Student: A lysine on one of the target's strands sits between aspartates from the antibody. What holds the rest of this site?

The target, a DUF3892 domain-containing protein from the TACK group: MQKWADYLISAVKTVTGSSTVEALEVHSDFGSMVCETAVVKRDDVIANLRRGVTYSTVFKTAMGKWRKGDDVHLVTINGKDYLRTNNELVPRDQFDEVPEL

The starting Fv, heavy chain (HC) and light chain (LC): VH: QVQLKQSGPGLVQPSQSLSITCTVSGFSLTSYDVHWVRQSPGKGLEWLGVINAEGLTLYNTPFTSRLSINKDNSKSQVFFKMNSLQSNDTAIYYCARDLFDKDSGLDYWGQGTLVTVSA VL: DILLTQSPVILSVSPGERVSFSCRASQSIDNYLHWYQQRTNGSPRLLIKYASTLDSGIPSRFSGSGSGTDFTLSINSVESEDIADYYCQQSETDLYTFGAGTKLELK

Predicted starting complex, target first:
């Protein structure tokens, strides 16, 4: 079973009143197995993405199956990095339909 | 080695119940789902339902009122029961496994159980 | 329910020929499409998972392609052991469905 990414994001925590992500719930993808969760900081994910570590969002069906969402990218605008799942060049983090922690 | 062994063939009278036991080896029922599929000349391969690794069940819509799937993880057994059989329920019944976390396809199948419903 | 339509119903070929099997879904199923082979008196055997990934131990003459609604299974050089029925199955929803199958036979 081929993995979807090195890590899988199942939920995010945004700063109150903002779209800015402060924490992410991640799983390790071992192909046939999605391993235990950890909550990680935004900056750790950004640093990993810069090193070529891959991330994808994931969703869980009612029967407990994981489904691949979208690949996660860095978008850099005016020297600041943003986490996005779509191709828009917008200075905000964006995770479509990912649950709030 | 992965195996799914099904209880033997059955002759069933109309309106009676069918019971099949699928005994698995080489994997844990806490890491895999077990699906049930039947095959008949009139309908081909027909998905009947599933019991997942956590014990949740889902049945195909026509069977929700008469199908029950249970398991015993410690005995490595999955139990299929279908009530109120009629002649069009004559088929080969299979159990098959799927990975719980992701779809891996139904990678191992039982040998099949021929069930004949007398006219 | 997601309907899977397989065509043709029967494929007749000579050994060594390339053959292709079609499976069309009634709605997009992304790549959640799997292919099975069933020989006479045998249980179904998984060939291809996720539209294009060969299962372990499947000969490289088998290949799968497609996404969304149109999917193809191909055998690039048919061998006599490939004589069987071939089924597609979707897992995009928790309610699995199968196609009606395509029979491969020798001329």
């Amino acid at each position: 079973m081929q993995k979807w990414a090195d890590y899988l994001i199942s939920a995010v925590k945004t700063v109150t009143g903002s779209s800015t992500v402060e924490a992410l719930e991640v799983h390790s993808d071992f192909g046939s197995m999605v391993c235990e969760t950890a909550v990680v900081k935004r900056d750790d994910v950004i640093a990993n993405l810069r090193r070529g570590v891959t991330y994808s969002t994931v969703f869980k069906t009612a029967m407990g199956k994981w489904r691949k969402g979208d690949d996660v990218h860095l978008v850099t605008i005016n020297g600041k990095d943003y986490l996005r799942t779509n191709n828009e060049l917008v200075p905000r983090d964006q995770f479509d339909e990912v649950p709030e922690l | 080695q992965v195996q799914l062994k099904q209880s033997g063939p059955g002759l069933v009278q109309p309106s009676q119940s069918l019971s099949i036991t699928c005994t698995v080896s080489g994997f844990s029922l806490t890491s895999y789902d077990v699906h049930w599929v039947r095959q008949s000349p009139g309908k081909g391969l027909e998905w009947l339902g599933v019991i997942n690794a956590e014990g949740l069940t889902l049945y195909n819509t026509p069977f929700t009122s008469r199908l029950s799937i249970n398991k015993d993880n410690s005995k490595s057994q999955v139990f299929f029961k279908m009530n109120s059989l009629q002649s069009n329920d004559t088929a080969i019944y299979y159990c098959a496994r799927d990975l719980f976390d992701k779809d891996s396809g139904l990678d191992y199948w039982g040998q099949g159980t021929l069930v004949t419903v007398s006219a | 329910d997601i309907l899977l339509t397989q065509s043709p119903v029967i494929l007749s070929v000579s050994p060594g020929e390339r053959v292709s099997f079609s499976c069309r879904a009634s709605q997009s199923i992304d790549n959640y499409l799997h292919w099975y082979q069933q020989r006479t008196n045998g249980s179904p055997r998984l060939l291809i998972k996720y539209a294009s990934t060969l299962d372990s131990g499947i000969p490289s003459r088998f290949s799968g392609s497609g996404s969304g609604t149109d999917f193809t299974l191909s055998i690039n050089s048919v061998e006599s052991e490939d004589i069987a029925d071939y089924y597609c199955q979707q897992s995009e929803t928790d309610l699995y469905t199968f196609g009606a199958g395509t029979k491969l036979e020798l001329k």

Tutor: That is Lys65, salt-bridged to HC Asp33 and Asp98. Nearby, HC Asn52, Leu56 and Leu58 and LC Asp94 surround the target's Met63, while HC Lys102 pairs with its Asp29. Numbering runs sequentially along each chain. All structures and outcomes here are computed, with no experiment behind them.

Student: What happens with HC N52T and D101L?

Tutor: They come out far behind in the prediction, with no reliable pose. In CDR-H2, Asn52 hydrogen-bonds to the target's Met63 backbone; in CDR-H3, Asp101 bonds to its Val34 and Trp66 backbones. Either substitution could be responsible.

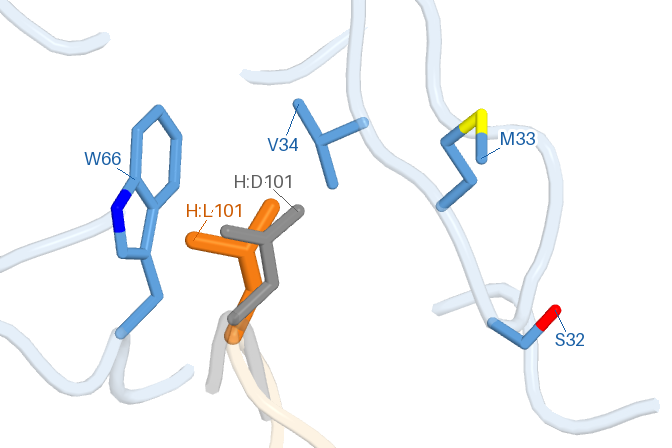
HC D101L near target Val34 and Trp66, with the old side chain gray, the new one orange and target residues blue. Dashes in these pictures mark polar contacts in a single prediction; the description keeps to bonds found in a majority of the models.

Student: And HC S104L with LC E92Y?

Tutor: The prediction is about level. Leu104 in CDR-H3 rests against the target's Met1, which serine only grazes, and Tyr92 in CDR-L3 gains a backbone hydrogen bond to its Arg67. HC Asp101 loses touch with Met33, perhaps offsetting this.

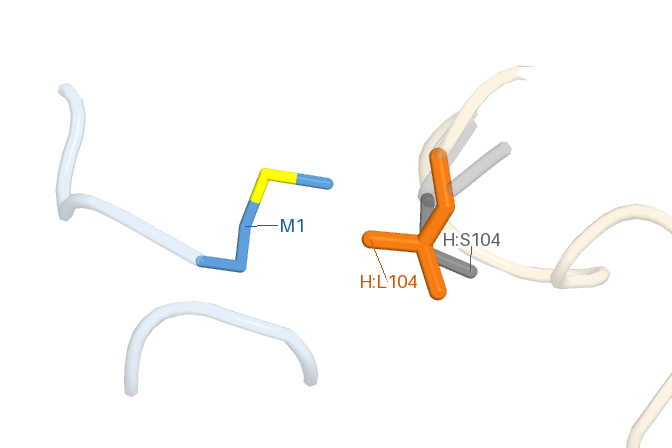
HC S104L beside target Met1.

Student: How about HC F100Y and LC K49V?

Tutor: Essentially a tie. Tyr100 in CDR-H3 keeps phenylalanine's contact with the target's Gly64 and adds a backbone bond to Lys65. Framework position 49 stays off the target either way. The starting design remains the parent sequence.

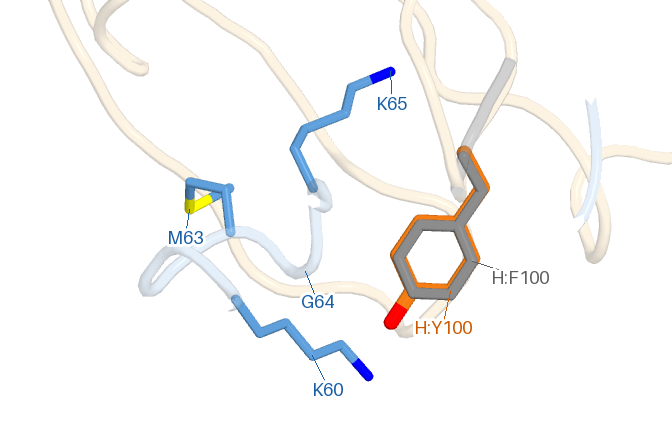
HC F100Y near target Gly64 and Lys65.

Student: What do HC D103P and LC E92L do?

Tutor: They come out ahead in the prediction and enter the parent sequence. Position 103 in CDR-H3 trades a salt bridge with the target's Arg67 for contact with Lys65, while Leu92 bonds to Arg67 through its backbone. Proline may steady the loop, though neither mutation is tested alone.

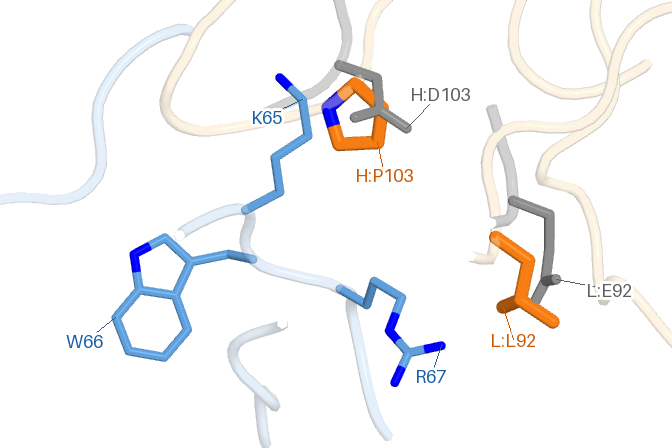
HC D103P and LC E92L by target Lys65, Trp66 and Arg67.

Student: Next, HC L58R, F100I, D101G and P103I?

Tutor: Far behind, and the model cannot place the antibody confidently. Arg58 puts a charge where leucine meets the target's greasy Met63, while the other mutations remodel CDR-H3 along Gly64 to Trp66. Any could contribute.

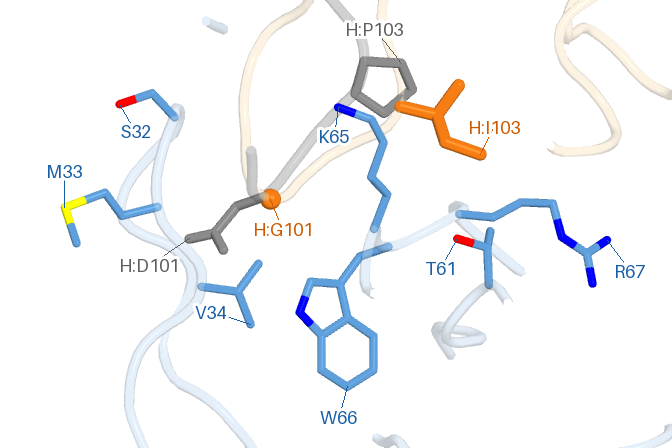
HC P103I and D101G near target Val34, Lys65 and Trp66.

Student: What about HC L58W with LC D94L?

Tutor: This pair falls far behind, without a dependable pose. Asp94 in CDR-L3 hydrogen-bonds to the target's Thr61 and the backbones of Ala62 and Met63, which leucine's side chain cannot do. Tryptophan might also crowd Met63.

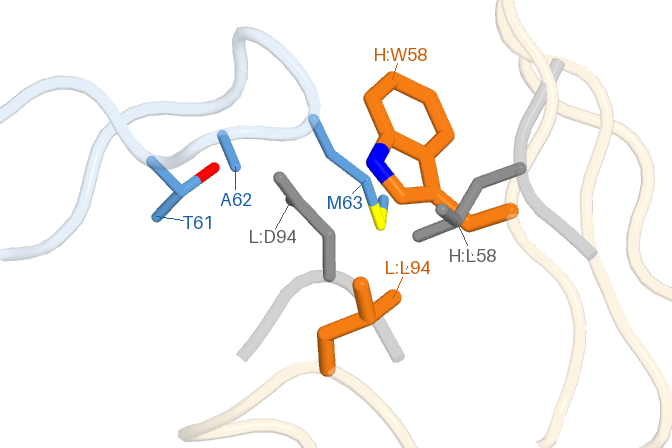
LC D94L and HC L58W around target Thr61, Ala62 and Met63.

Student: And HC V34I, L99Y, F100I and D101G?

Tutor: The prediction puts them ahead, and all are carried forward. Ile34 in CDR-H1 makes no lasting target contact. Tyr99 keeps the backbone bond to the target's Lys65 but leaves Ser32, while Ile100 and Gly101 give up their hydrogen bonds. Meanwhile HC Lys102 gains the target's Val34, and HC Pro103 reaches Met1 and Trp4. Glycine may let the loop resettle, but the credit belongs to the group.

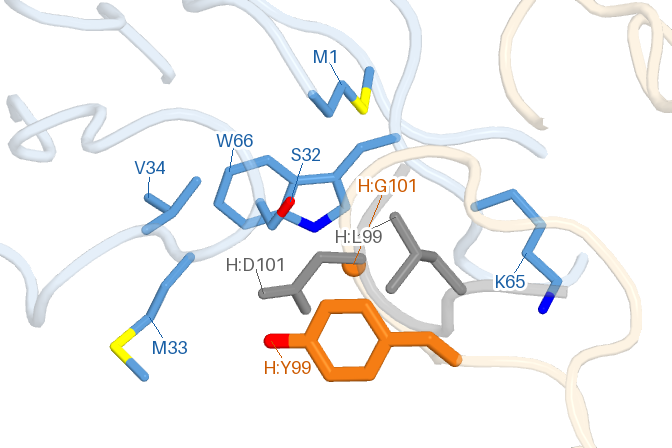
HC D101G and L99Y near target Ser32, Val34, Lys65 and Trp66.

Student: How do HC D33E, N52F and Y99N fare with LC S91G?

Tutor: They land far behind, with no trustworthy pose. Glutamate lengthens the CDR-H1 partner of the target's Lys65, and phenylalanine removes Asn52's hydrogen-bonding group. Positions 99 and 91 bond through their backbones, to Lys65 and Arg67, so their effect is harder to judge.

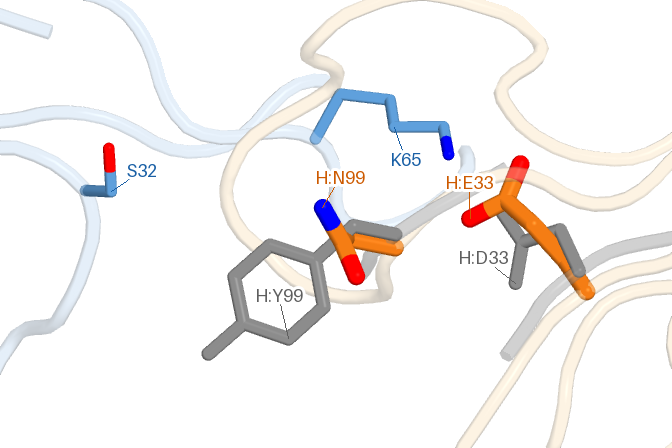
HC Y99N and D33E, laid onto the parent sequence's pose, near target Ser32 and Lys65.

Student: What of HC P103F with LC Y32T, Y50F and S91W?

Tutor: In the prediction they come out far behind. Trp91 lies along the target's Lys65 to Arg67, but its backbone bond disappears. Thr32 in CDR-L1 loses tyrosine's hold on Arg67 and Lys68. Phe50 in CDR-L2, lacking the hydroxyl, loses the hydrogen bond to Trp4, and both it and Phe103 leave Met1 and Trp4. Added bulk apparently cannot repay these losses.

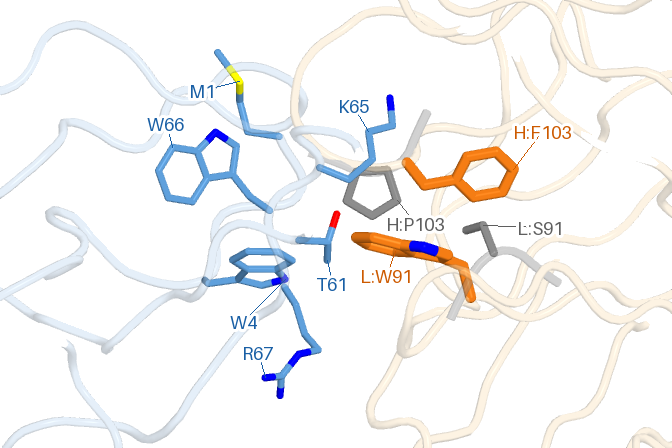
LC S91W and HC P103F among target Met1, Trp4, Lys65 and Arg67.

Student: And LC Y32K with D94S?

Tutor: They trail by a wide margin, and the pose is uncertain. Lysine brings a positive charge toward the target's Arg67, and serine may be too short for aspartate's bonds around Thr61.

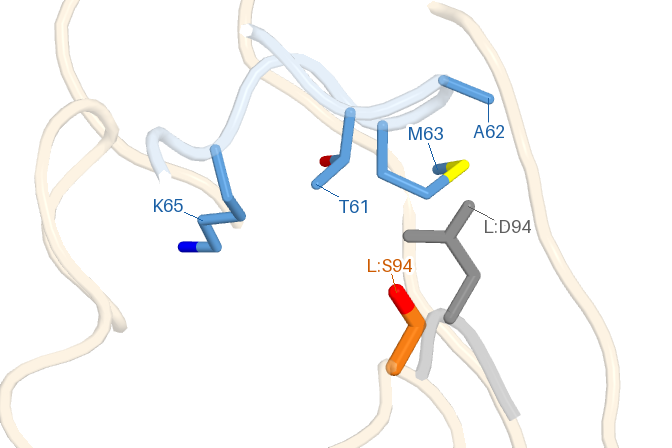
LC D94S beside target Thr61, Ala62 and Met63.

Student: What about HC D33N and LC D94N?

Tutor: Far behind, with no convincing placement. Asparagine keeps roughly aspartate's shape but drops its charge, so position 33 cannot salt-bridge to the target's Lys65. That suggests charge matters at one or both positions.

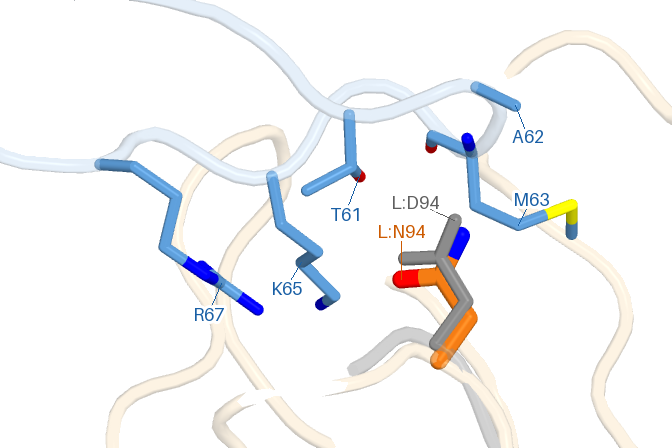
LC D94N, laid onto the parent sequence's pose, near target Thr61, Met63 and Lys65.

Student: Then LC Y50G and D94W?

Tutor: The prediction leaves them far behind, with no settled pose. Glycine removes the ring that meets the target's Met1 and Trp4, and tryptophan puts bulk where aspartate bonds to the Thr61 to Met63 turn.

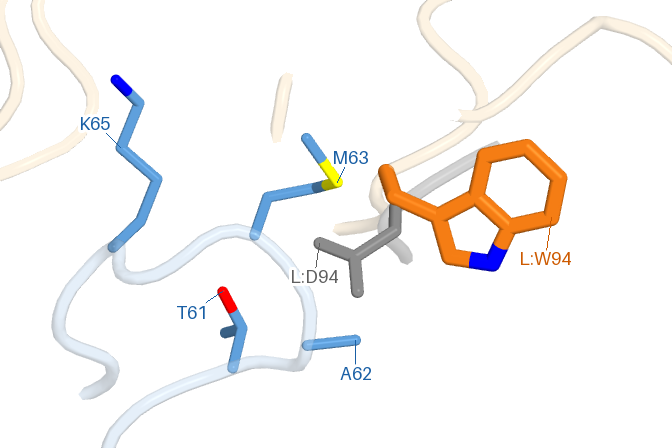
LC D94W by target Thr61, Ala62 and Met63.

Student: How about HC T57L, G101I and K102I with LC D94I?

Tutor: These also finish far behind, lacking a reliable pose. Thr57 in CDR-H2 only brushes the target's Met63. Isoleucine restricts the flexible position 101 and can reproduce neither Lys102's salt bridge to Asp29 nor Asp94's hydrogen bonds, so several causes are plausible.

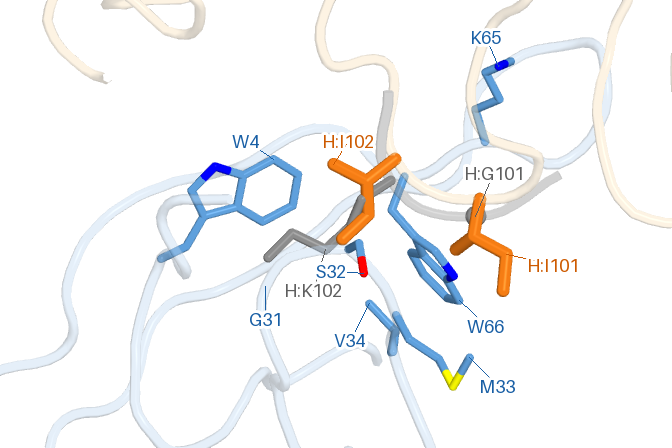
HC K102I and G101I near target Trp4, Gly31, Val34 and Trp66.

Student: What happens with HC P103T and LC T53H?

Tutor: They come out behind in the prediction. Thr103 hydrogen-bonds to the target's Arg67 but gives up proline's contact with Met1 and Trp4. His53 in CDR-L2 leaves Met1, and LC Tyr50 no longer nestles against Trp4. That nonpolar patch seems worth more than the new bond.

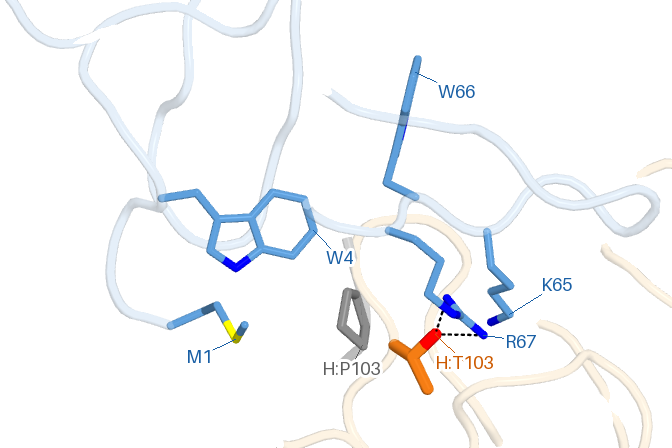
HC P103T among target Met1, Trp4 and Arg67.

Student: And HC G101D with LC L92Y?

Tutor: They fall behind the parent sequence. Asp101 recovers its bonds to the target's Val34 and Trp66 backbones, and Tyr92 keeps the backbone bond to Arg67. However, HC Lys102 loses Met1, and HC Pro103 loses both Met1 and Trp4. Aspartate may pull the loop off that patch, although its effect is not isolated.

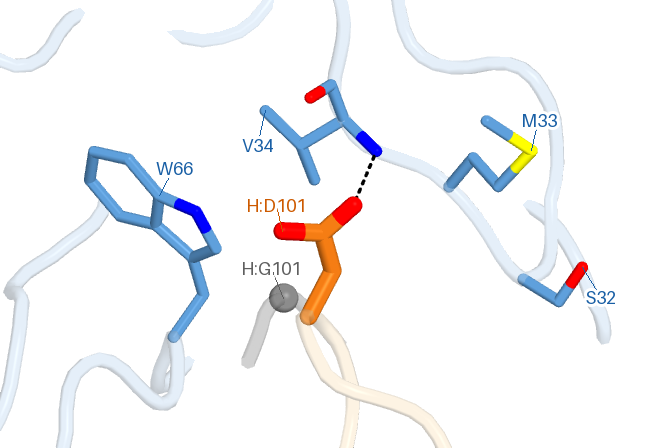
HC G101D near target Met33, Val34 and Trp66.

Student: Which design is best overall?

Tutor: The one from round seven, carrying HC V34I, L99Y, F100I, D101G and D103P with LC E92L. It comes out far ahead of the start in the prediction, with a moderately confident interface.

Its sequence: VH: QVQLKQSGPGLVQPSQSLSITCTVSGFSLTSYDIHWVRQSPGKGLEWLGVINAEGLTLYNTPFTSRLSINKDNSKSQVFFKMNSLQSNDTAIYYCARDYIGKPSGLDYWGQGTLVTVSA VL: DILLTQSPVILSVSPGERVSFSCRASQSIDNYLHWYQQRTNGSPRLLIKYASTLDSGIPSRFSGSGSGTDFTLSINSVESEDIADYYCQQSLTDLYTFGAGTKLELK

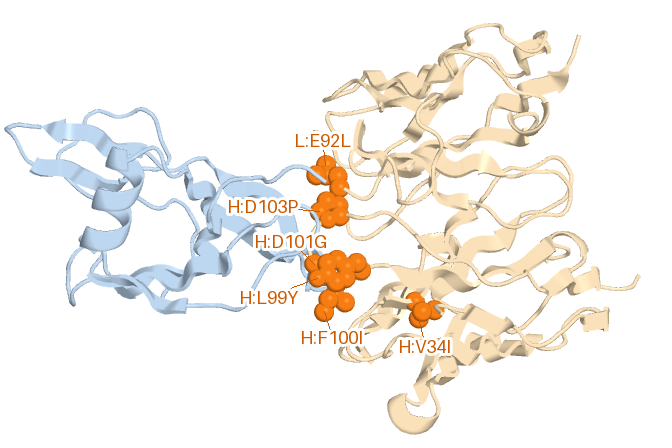
The final complex, with the target pale blue, the binder pale orange and side chains that differ from the start as orange spheres.

Student: So what does this target want from a binder?

Tutor: The predictions favor acidic partners for its Lys65, at HC Asp33 and Asp98, and a basic one for its Asp29, at HC Lys102. Around its Met63, they favor leucines at HC 56 and 58, with hydrogen bonds from HC Asn52 and LC Asp94. Its Met1 and Trp4 suit close nonpolar contact from HC Pro103 and LC Tyr50, perhaps helped by a flexible HC Gly101. Its Arg67 takes the ring of LC Tyr32 and backbone bonds from LC 91 and 92.

Avoid replacing LC Asp94, since every variant that does so falls far behind, and avoid trading the Met1 and Trp4 patch for extra hydrogen bonds. Because mutations always come in groups, each single-position preference remains an inference.